# Substitution by substitution: a nanobody against a VapC toxin

The target is a VapC family toxin from a type II toxin-antitoxin system of Synechococcus elongatus.

Target sequence: MIQLLIDTHILVWYLQADHHLDAKTAELLEDTRYDLNVSIVSIWEMAIKSGLGKLSLTIEFKDLKDLLGRLSIAVLPVEFEDIHEYLNLPFFNDHRDPFDRMLIAQSMRRSLRIVSNDSSFDLYNVDRIWI

Starting nanobody, numbered sequentially along the chain: QVQLQESGGGLVQAGGSLRLSCAASGGTSRINVMGWFRQAPGKEREFVAASLKRKGNTYYADSVRGRFTISRDNAKNTVYLEMNSLKPEDTAVYYCAASSTPLAGLERPSKWEFWGQGTQVTVSS

The predicted pose of the binder on its target:
Amino acid sequence: MIQLLIDTHILVWYLQADHHLDAKTAELLEDTRYDLNVSIVSIWEMAIKSGLGKLSLTIEFKDLKDLLGRLSIAVLPVEFEDIHEYLNLPFFNDHRDPFDRMLIAQSMRRSLRIVSNDSSFDLYNVDRIWI
Amino acid sequence: QVQLQESGGGLVQAGGSLRLSCAASGGTSRINVMGWFRQAPGKEREFVAASLKRKGNTYYADSVRGRFTISRDNAKNTVYLEMNSLKPEDTAVYYCAASSTPLAGLERPSKWEFWGQGTQVTVSS
């Protein structure tokens, strides 16, 4: 099985059937050849943005864990080796978002392909998918 | 615009089998979950089974687990309910339902977006 790591915004768009999620990307996420993973830091980012009013979630946050389980989407923990990879990431221009940097680090260390519409990820040695 | 059309209901003896079908049409590209509810006379509409698009994951009410099988043909946007070992208490109008989101509350009828007209299943003792 090919392992995918889903960007925070992609996860939110998928869960809420948001029109920003392109039809071909939605088909990719539904393709049974792929196992889907989300980082625990993406869950943390969702909580932060929702609490600040910067993200409108239509699902109650308390239901998110069970929903991800029903969808067979694994939640990846942060491990020491992920943090070590994070520490070694170069800074490019203004790319300083710690959540994005951890996703990059996990993608690189765990050899995951990342699903994201953020082309700034291409500055790093990651396999980014966006259709 | 999504339209759901059930078929396959009828009268059957206890212990018998029936297969329901539900075909979705109109704007179906974003349908994520399809499933079945039922409503017996004088009772509230209750969850029977659901099939999620992702991985073909299925969920059943306890009262039907092991007797009913839900299956789905994503290419045809059609869901099936194979009902075996039918009991008189399975008598109800069976409704097909669908949603564009992978629902957090599968068992709650109010969470589902699209509904069929219903098909009668009667199990005689």

Every structure and change in binding here is computed, not measured.

1. The binder's leucine 52 goes to glutamate and arginine 54 to isoleucine, both in CDR2. Leu52 rests against the target's Arg70 and Leu71, while Arg54 hydrogen-bonds to the target backbone at Leu29 and Leu71. Is binding impaired? Prediction: yes, severely, and no reliable pose emerges. Isoleucine cannot make arginine's side-chain hydrogen bonds, but either substitution could be responsible.

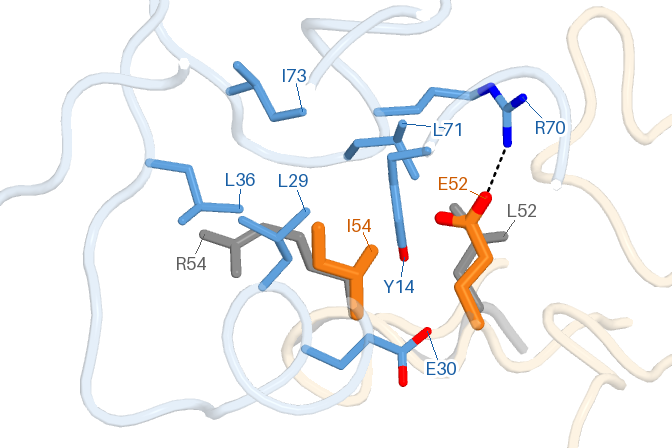
Arginine 54 to isoleucine and leucine 52 to glutamate near target Leu29, Arg70 and Leu71, with old side chains gray, new ones orange and the target blue. Here and below, any dashes link polar atoms that lie close in one sampled model; the text follows the consensus of the predictions, so the two can differ.

2. Arg54 also lies against the target's Leu36 and Leu71. Is arginine 54 to phenylalanine, alone, likely to strengthen binding? Prediction: no, it probably weakens it greatly, leaving the pose uncertain. A ring might suit those leucines, but it offers the backbone no hydrogen bonds.

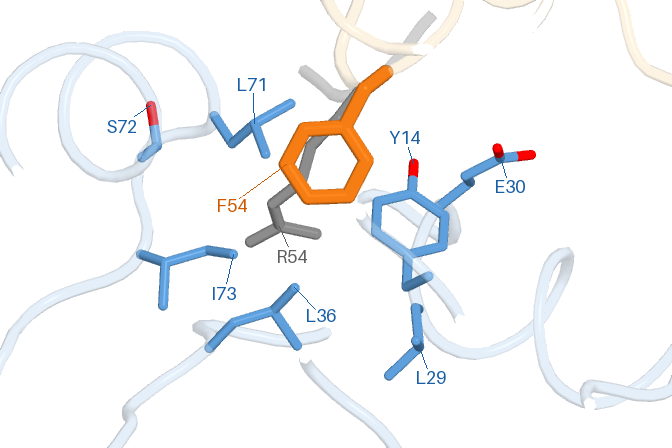
Arginine 54 to phenylalanine near target Leu29, Leu36 and Leu71.

3. Leucine 52 goes to histidine, arginine 54 to lysine, and asparagine 57, which hydrogen-bonds to the target's Arg70 backbone and Ser72, to serine. How does the binder compare with its parent, still the starting design? Prediction: it binds far worse, with no dependable pose. Keeping a positive charge at 54 is not enough in this combination.

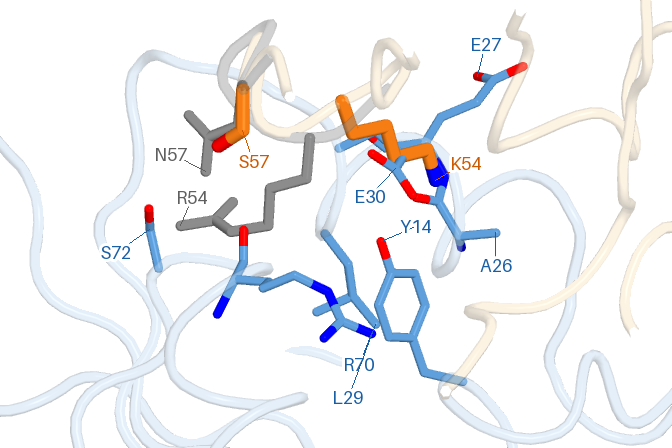
Arginine 54 to lysine and asparagine 57 to serine, overlaid on the parent's pose near target Leu29, Arg70 and Ser72.

4. Serine 29 in CDR1 has no steady contact, Lys53 leans on the target's Glu30, and Leu106 in CDR3 on the target's Arg70. Does the binder bind better with serine 29 to threonine, lysine 53 to arginine and leucine 106 to phenylalanine? Prediction: yes, better, and this becomes the parent. The binder's Arg53 and Arg30 form salt bridges with target Glu30, its Asn32 hydrogen-bonds to target Tyr14, and Phe106 keeps the Arg70 contact. Charge pairing and a ring against arginine may both help, though neither is tested alone.

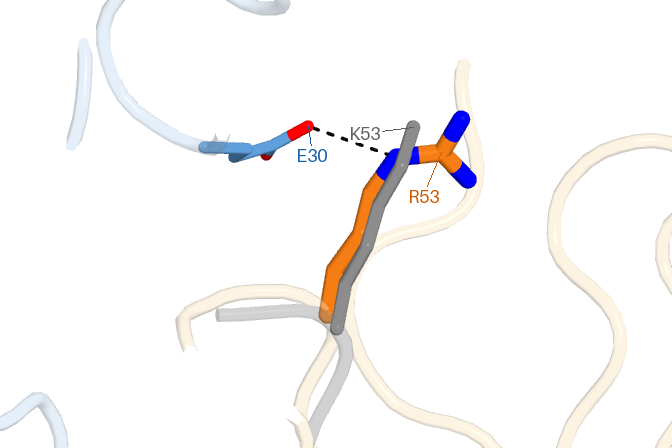
Lysine 53 to arginine beside target Glu30.

5. The binder's Arg54 now bonds to the target backbone at Leu29, Leu71 and Ser72. After arginine 54 to tyrosine, does it bind more or less avidly? Prediction: far less avidly, it seems, and without a trustworthy pose. A hydroxyl on a rigid ring probably cannot replace arginine's flexible, branched hydrogen-bond donor.

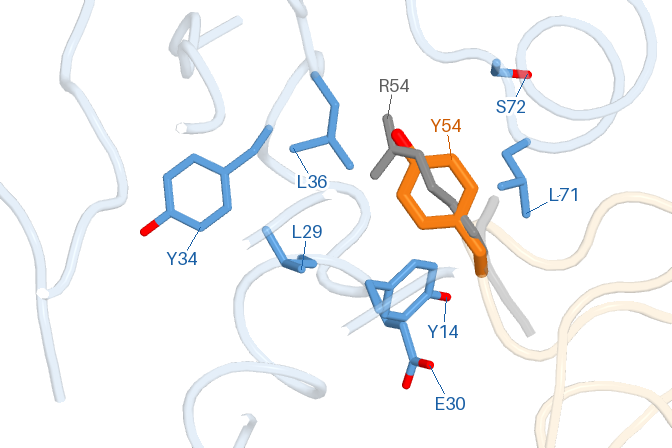
Arginine 54 to tyrosine near target Leu29, Leu71 and Ser72.

6. Leu52 sits against the target's Arg70 and Leu71. Is binding impaired by leucine 52 to asparagine? Prediction: not at all; it's enhanced, giving a new parent. Asn52 hydrogen-bonds to the Arg70 backbone, and the binder's Arg54 shifts from target Leu71 and Ser72 toward Glu30, Asp31 and Thr32. The gain may come from the new bond or from that rearrangement.

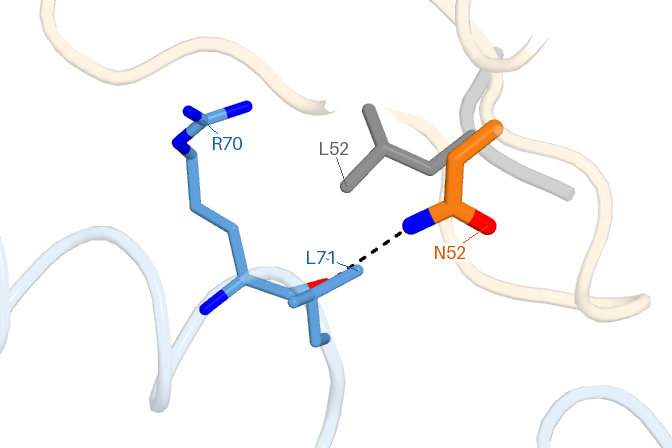
Leucine 52 to asparagine beside target Arg70 and Leu71.

7. Thr101 in CDR3 rests on the target's Gln16. Is threonine 101 to proline likely to strengthen binding? Prediction: no, probably neutral, so the parent stays. Proline only grazes target Leu15, Gln16 and Ala17. The binder's Asn32 loses its bond to target Tyr14 while its Arg30 gains contact with target Ala26, perhaps an even trade.

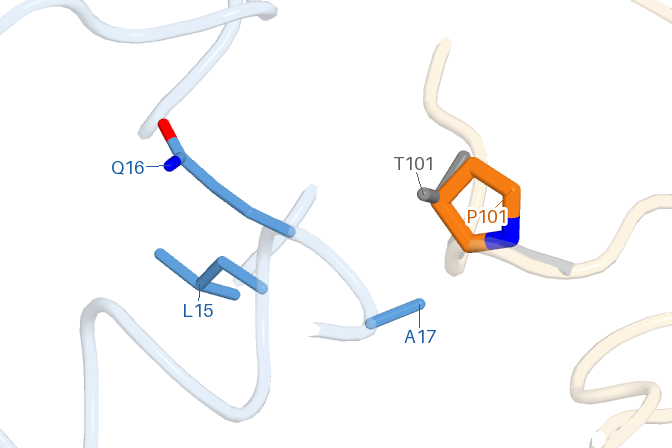
Threonine 101 to proline near target Leu15, Gln16 and Ala17.

8. Arginine 30, paired with the target's Glu30, goes to leucine. Tyrosine 59 in CDR2, which lies on target Arg70 and bonds to its backbone, goes to aspartate, and serine 100, brushing target Ala17, to methionine. How does the binder compare with its parent? Prediction: it binds far worse, and its placement is uncertain. Giving up both a salt bridge and the tyrosine is a plausible cause.

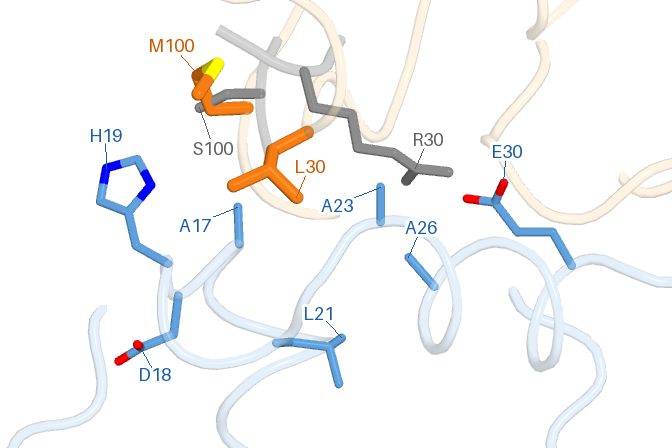
Arginine 30 to leucine and serine 100 to methionine near target Ala17 and Glu30.

9. Does the binder bind better with only tyrosine 59 to leucine, replacing the ring that lies on the target's Arg70? Prediction: no, much worse. Leu59 makes no steady contact, and the binder's Asn52 also loses its bond to Arg70. Tyrosine's reach and hydroxyl both appear useful here.

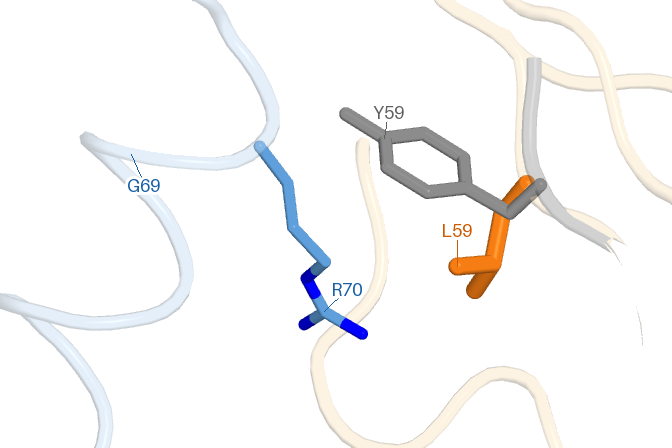
Tyrosine 59 to leucine near target Gly69 and Arg70.

10. Lys111 in CDR3 only skims the target's Asp63. After lysine 111 to tyrosine, does the binder bind more or less avidly? Prediction: much less avidly, it seems. Tyr111 has no lasting contact, although the binder's Ala104 gains a backbone hydrogen bond to target Arg70. The contacts don't explain so large a drop; longer-range attraction or loop shape may matter.

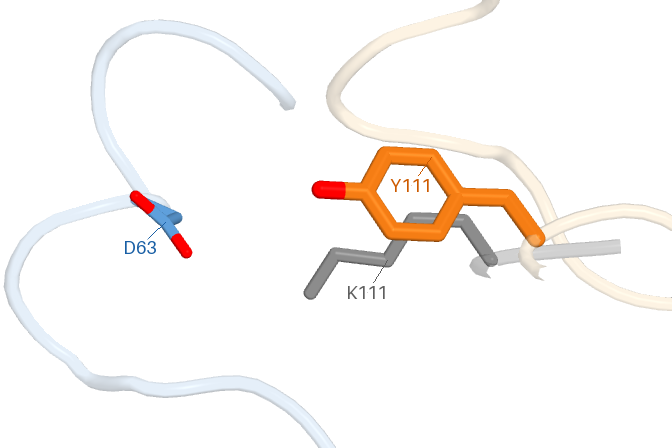
Lysine 111 to tyrosine near target Asp63.

11. Asn52 bonds to the target's Arg70, Arg53 pairs with its Glu30, and Thr101 touches its Gln16. Is binding impaired by asparagine 52 to leucine, arginine 53 to lysine and threonine 101 to proline? Prediction: yes, impaired. Lys53 keeps the salt bridge and Pro101 meets target Gln16 and Ala17, but Leu52 cannot make asparagine's bond and the binder's Arg54 returns toward target Leu71. Undoing round 6 may account for much of the loss.

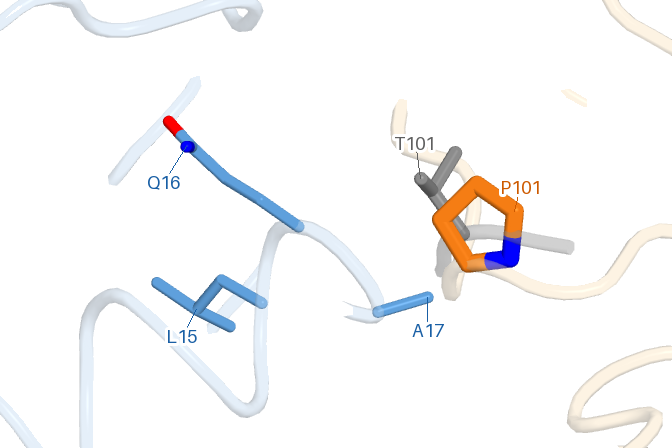
Threonine 101 to proline near target Gln16 and Ala17.

12. Asparagine 52 goes to aspartate and arginine 53 to glutamine, replacing partners of the target's Arg70 and Glu30. Lysine 55, glancing off target Glu30 and Thr32, goes to arginine. Is this likely to strengthen binding? Prediction: no, it probably weakens it sharply, with no convincing pose. Aspartate cannot donate a hydrogen bond to backbone oxygen and glutamine cannot form a salt bridge, so either may contribute.

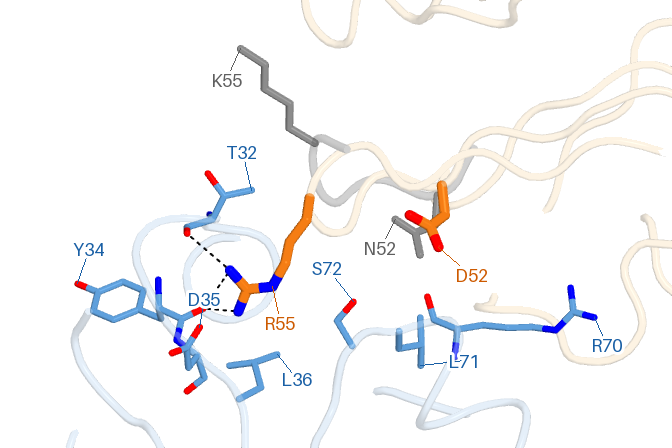
Lysine 55 to arginine and asparagine 52 to aspartate near target Thr32, Asp35 and Arg70.

13. Arginine 54, now bonded to the target backbone at Leu29, Asp31 and Tyr34, goes to tryptophan. Threonine 101, on target Gln16, goes to serine, and phenylalanine 106, on target Arg70, to tryptophan. How does the binder compare with its parent? Prediction: it binds far worse, without a settled pose. Rounds 2 and 5 make the ring at 54 the leading suspect.

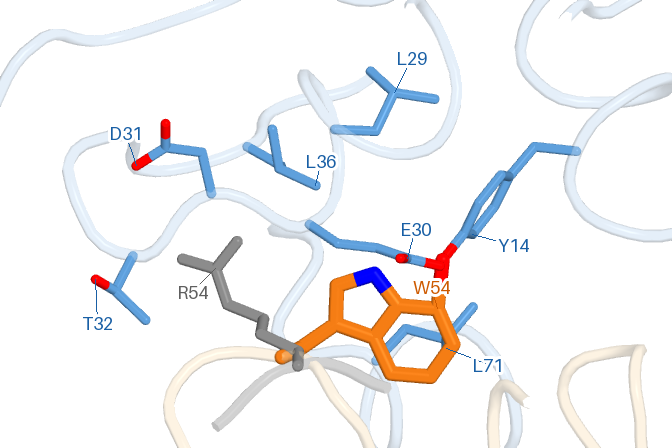
Arginine 54 to tryptophan near target Leu29, Asp31 and Leu36.

14. Val33 in CDR1 has no steady contact, and Gly105 in CDR3 just brushes the target's Asp66 and Arg70. Does the binder bind better with valine 33 to alanine and glycine 105 to tyrosine? Prediction: yes, better, and both pass into the new parent. Tyr105 lies against target Asp63 and hydrogen-bonds to it and to the Glu60 backbone. This probably outweighs the loss of Asn52's bond to target Arg70, though Ala33 could help indirectly.

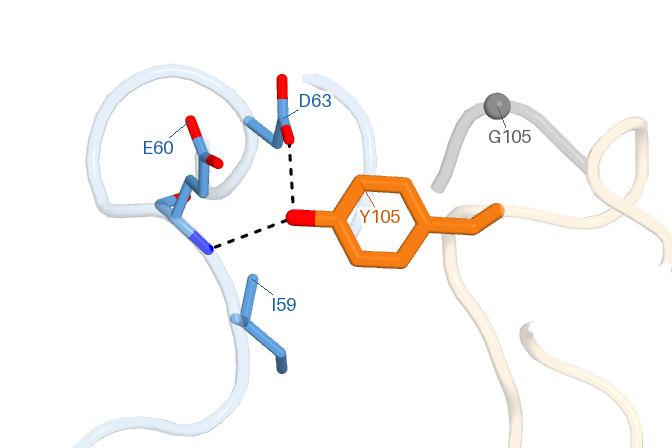
Glycine 105 to tyrosine near target Glu60 and Asp63.

15. Arginine 30, paired with the target's Glu30, goes to lysine; arginine 54, bonded to the target backbone, to glycine; and serine 100, near target Ala17, to histidine. Does the binder bind more or less avidly? Prediction: far less avidly, it seems. All three replacements merely graze the target, and the binder's Tyr59 and Glu107 lose polar links to target Arg70. Emptying the Arg54 site is probably a major cost.

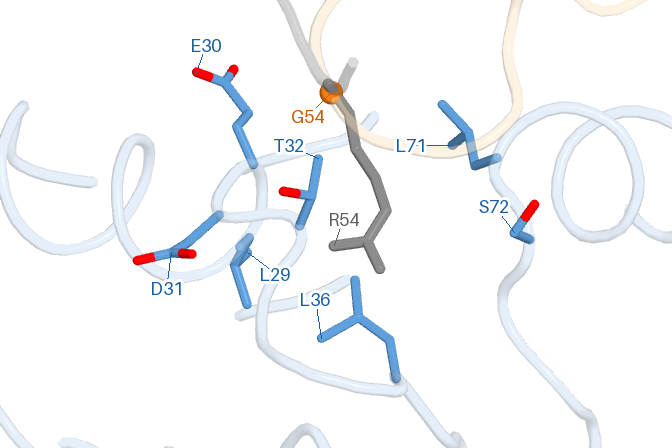
Arginine 54 to glycine near target Leu29, Glu30 and Thr32.

16. Thr101 still rests on the target's Gln16. Is binding impaired by threonine 101 to proline in this parent? Prediction: yes, impaired. Proline contacts target Gln16 and Ala17, but the binder's Tyr59 and Arg54 lose bonds to the target backbone at Arg70 and Asp31, respectively. Given the neutral round 7, proline's cost seems to depend on the surrounding design.

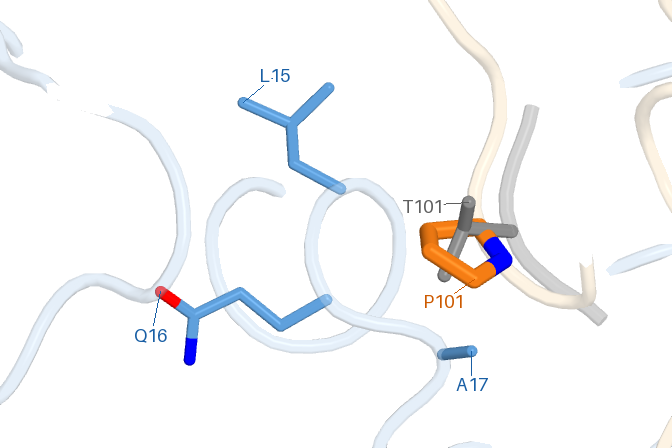
Threonine 101 to proline beside target Leu15, Gln16 and Ala17.

17. Tyr59 holds the target's Arg70, and Thr101 its Gln16. Is tyrosine 59 to leucine with threonine 101 to proline likely to strengthen binding? Prediction: no, it probably weakens it greatly. Both new side chains make only faint contact, and the binder's Asn32 lets go of target Tyr14. Round 9 suggests that losing the tyrosine dominates.

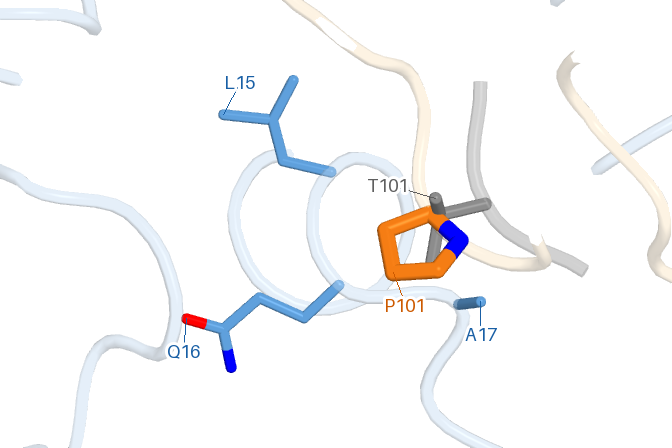
Threonine 101 to proline near target Leu15 and Gln16.

18. Arginine 53, paired with the target's Glu30, goes to valine; lysine 55, skimming target Glu30 and Thr32, to histidine; and phenylalanine 106, against target Arg70, to glutamine. How does the binder compare with its parent? Prediction: it binds far worse, with no credible pose. Losing a salt bridge and an aromatic contact together could explain it.

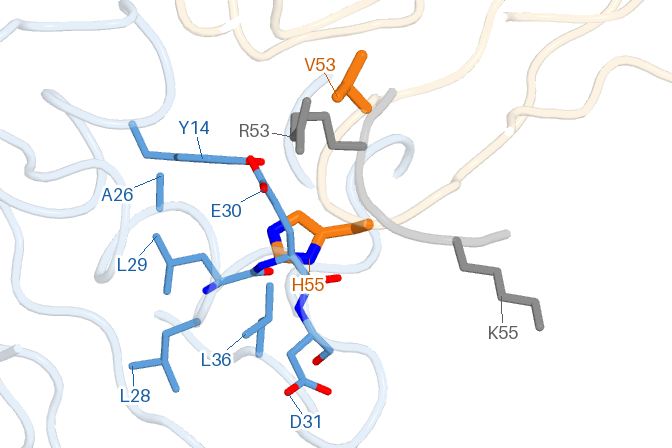
Lysine 55 to histidine and arginine 53 to valine, overlaid on the parent's pose near target Glu30 and Asp31.

The best design comes from round 14 and is predicted to bind far better than the start, with a confidently modelled interface. It carries Thr29, Ala33, Asn52, Arg53, Tyr105 and Phe106.

Final sequence: QVQLQESGGGLVQAGGSLRLSCAASGGTTRINAMGWFRQAPGKEREFVAASNRRKGNTYYADSVRGRFTISRDNAKNTVYLEMNSLKPEDTAVYYCAASSTPLAYFERPSKWEFWGQGTQVTVSS

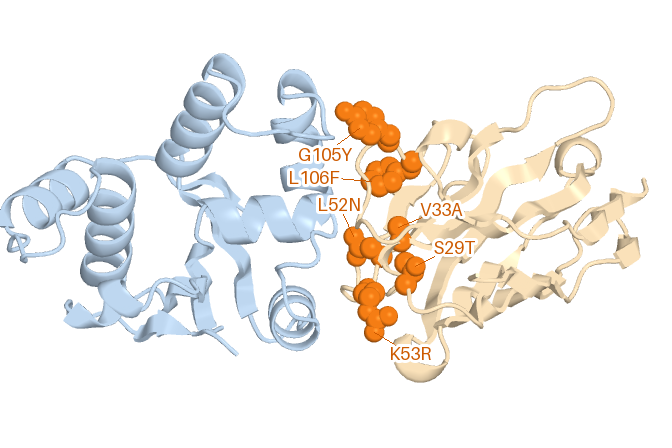
The final complex, with the target pale blue, the binder pale orange and side chains that differ from the start as orange spheres.

What does this target want? The predictions favor arginine at binder position 54, donating hydrogen bonds to the target backbone at Leu29, Asp31 and Tyr34, and positive side chains at 30 and 53 facing the target's Glu30. They favor surrounding target Arg70 with the binder's Tyr59, Phe106 and acidic Glu107, while Pro102 supplies nonpolar contact with target Tyr14, Leu15 and Leu71. Asparagine is preferred to leucine at binder position 52, and Tyr105, tested only alongside Ala33, extends the interface to target Glu60 and Asp63.

The predictions argue against aromatic rings at binder position 54, leucine at 59 and tyrosine at 111, and proline at 101 is neutral at best. Acidic residues at 52 and uncharged ones at 30 or 53 also look risky, though they appear only in combination with other substitutions.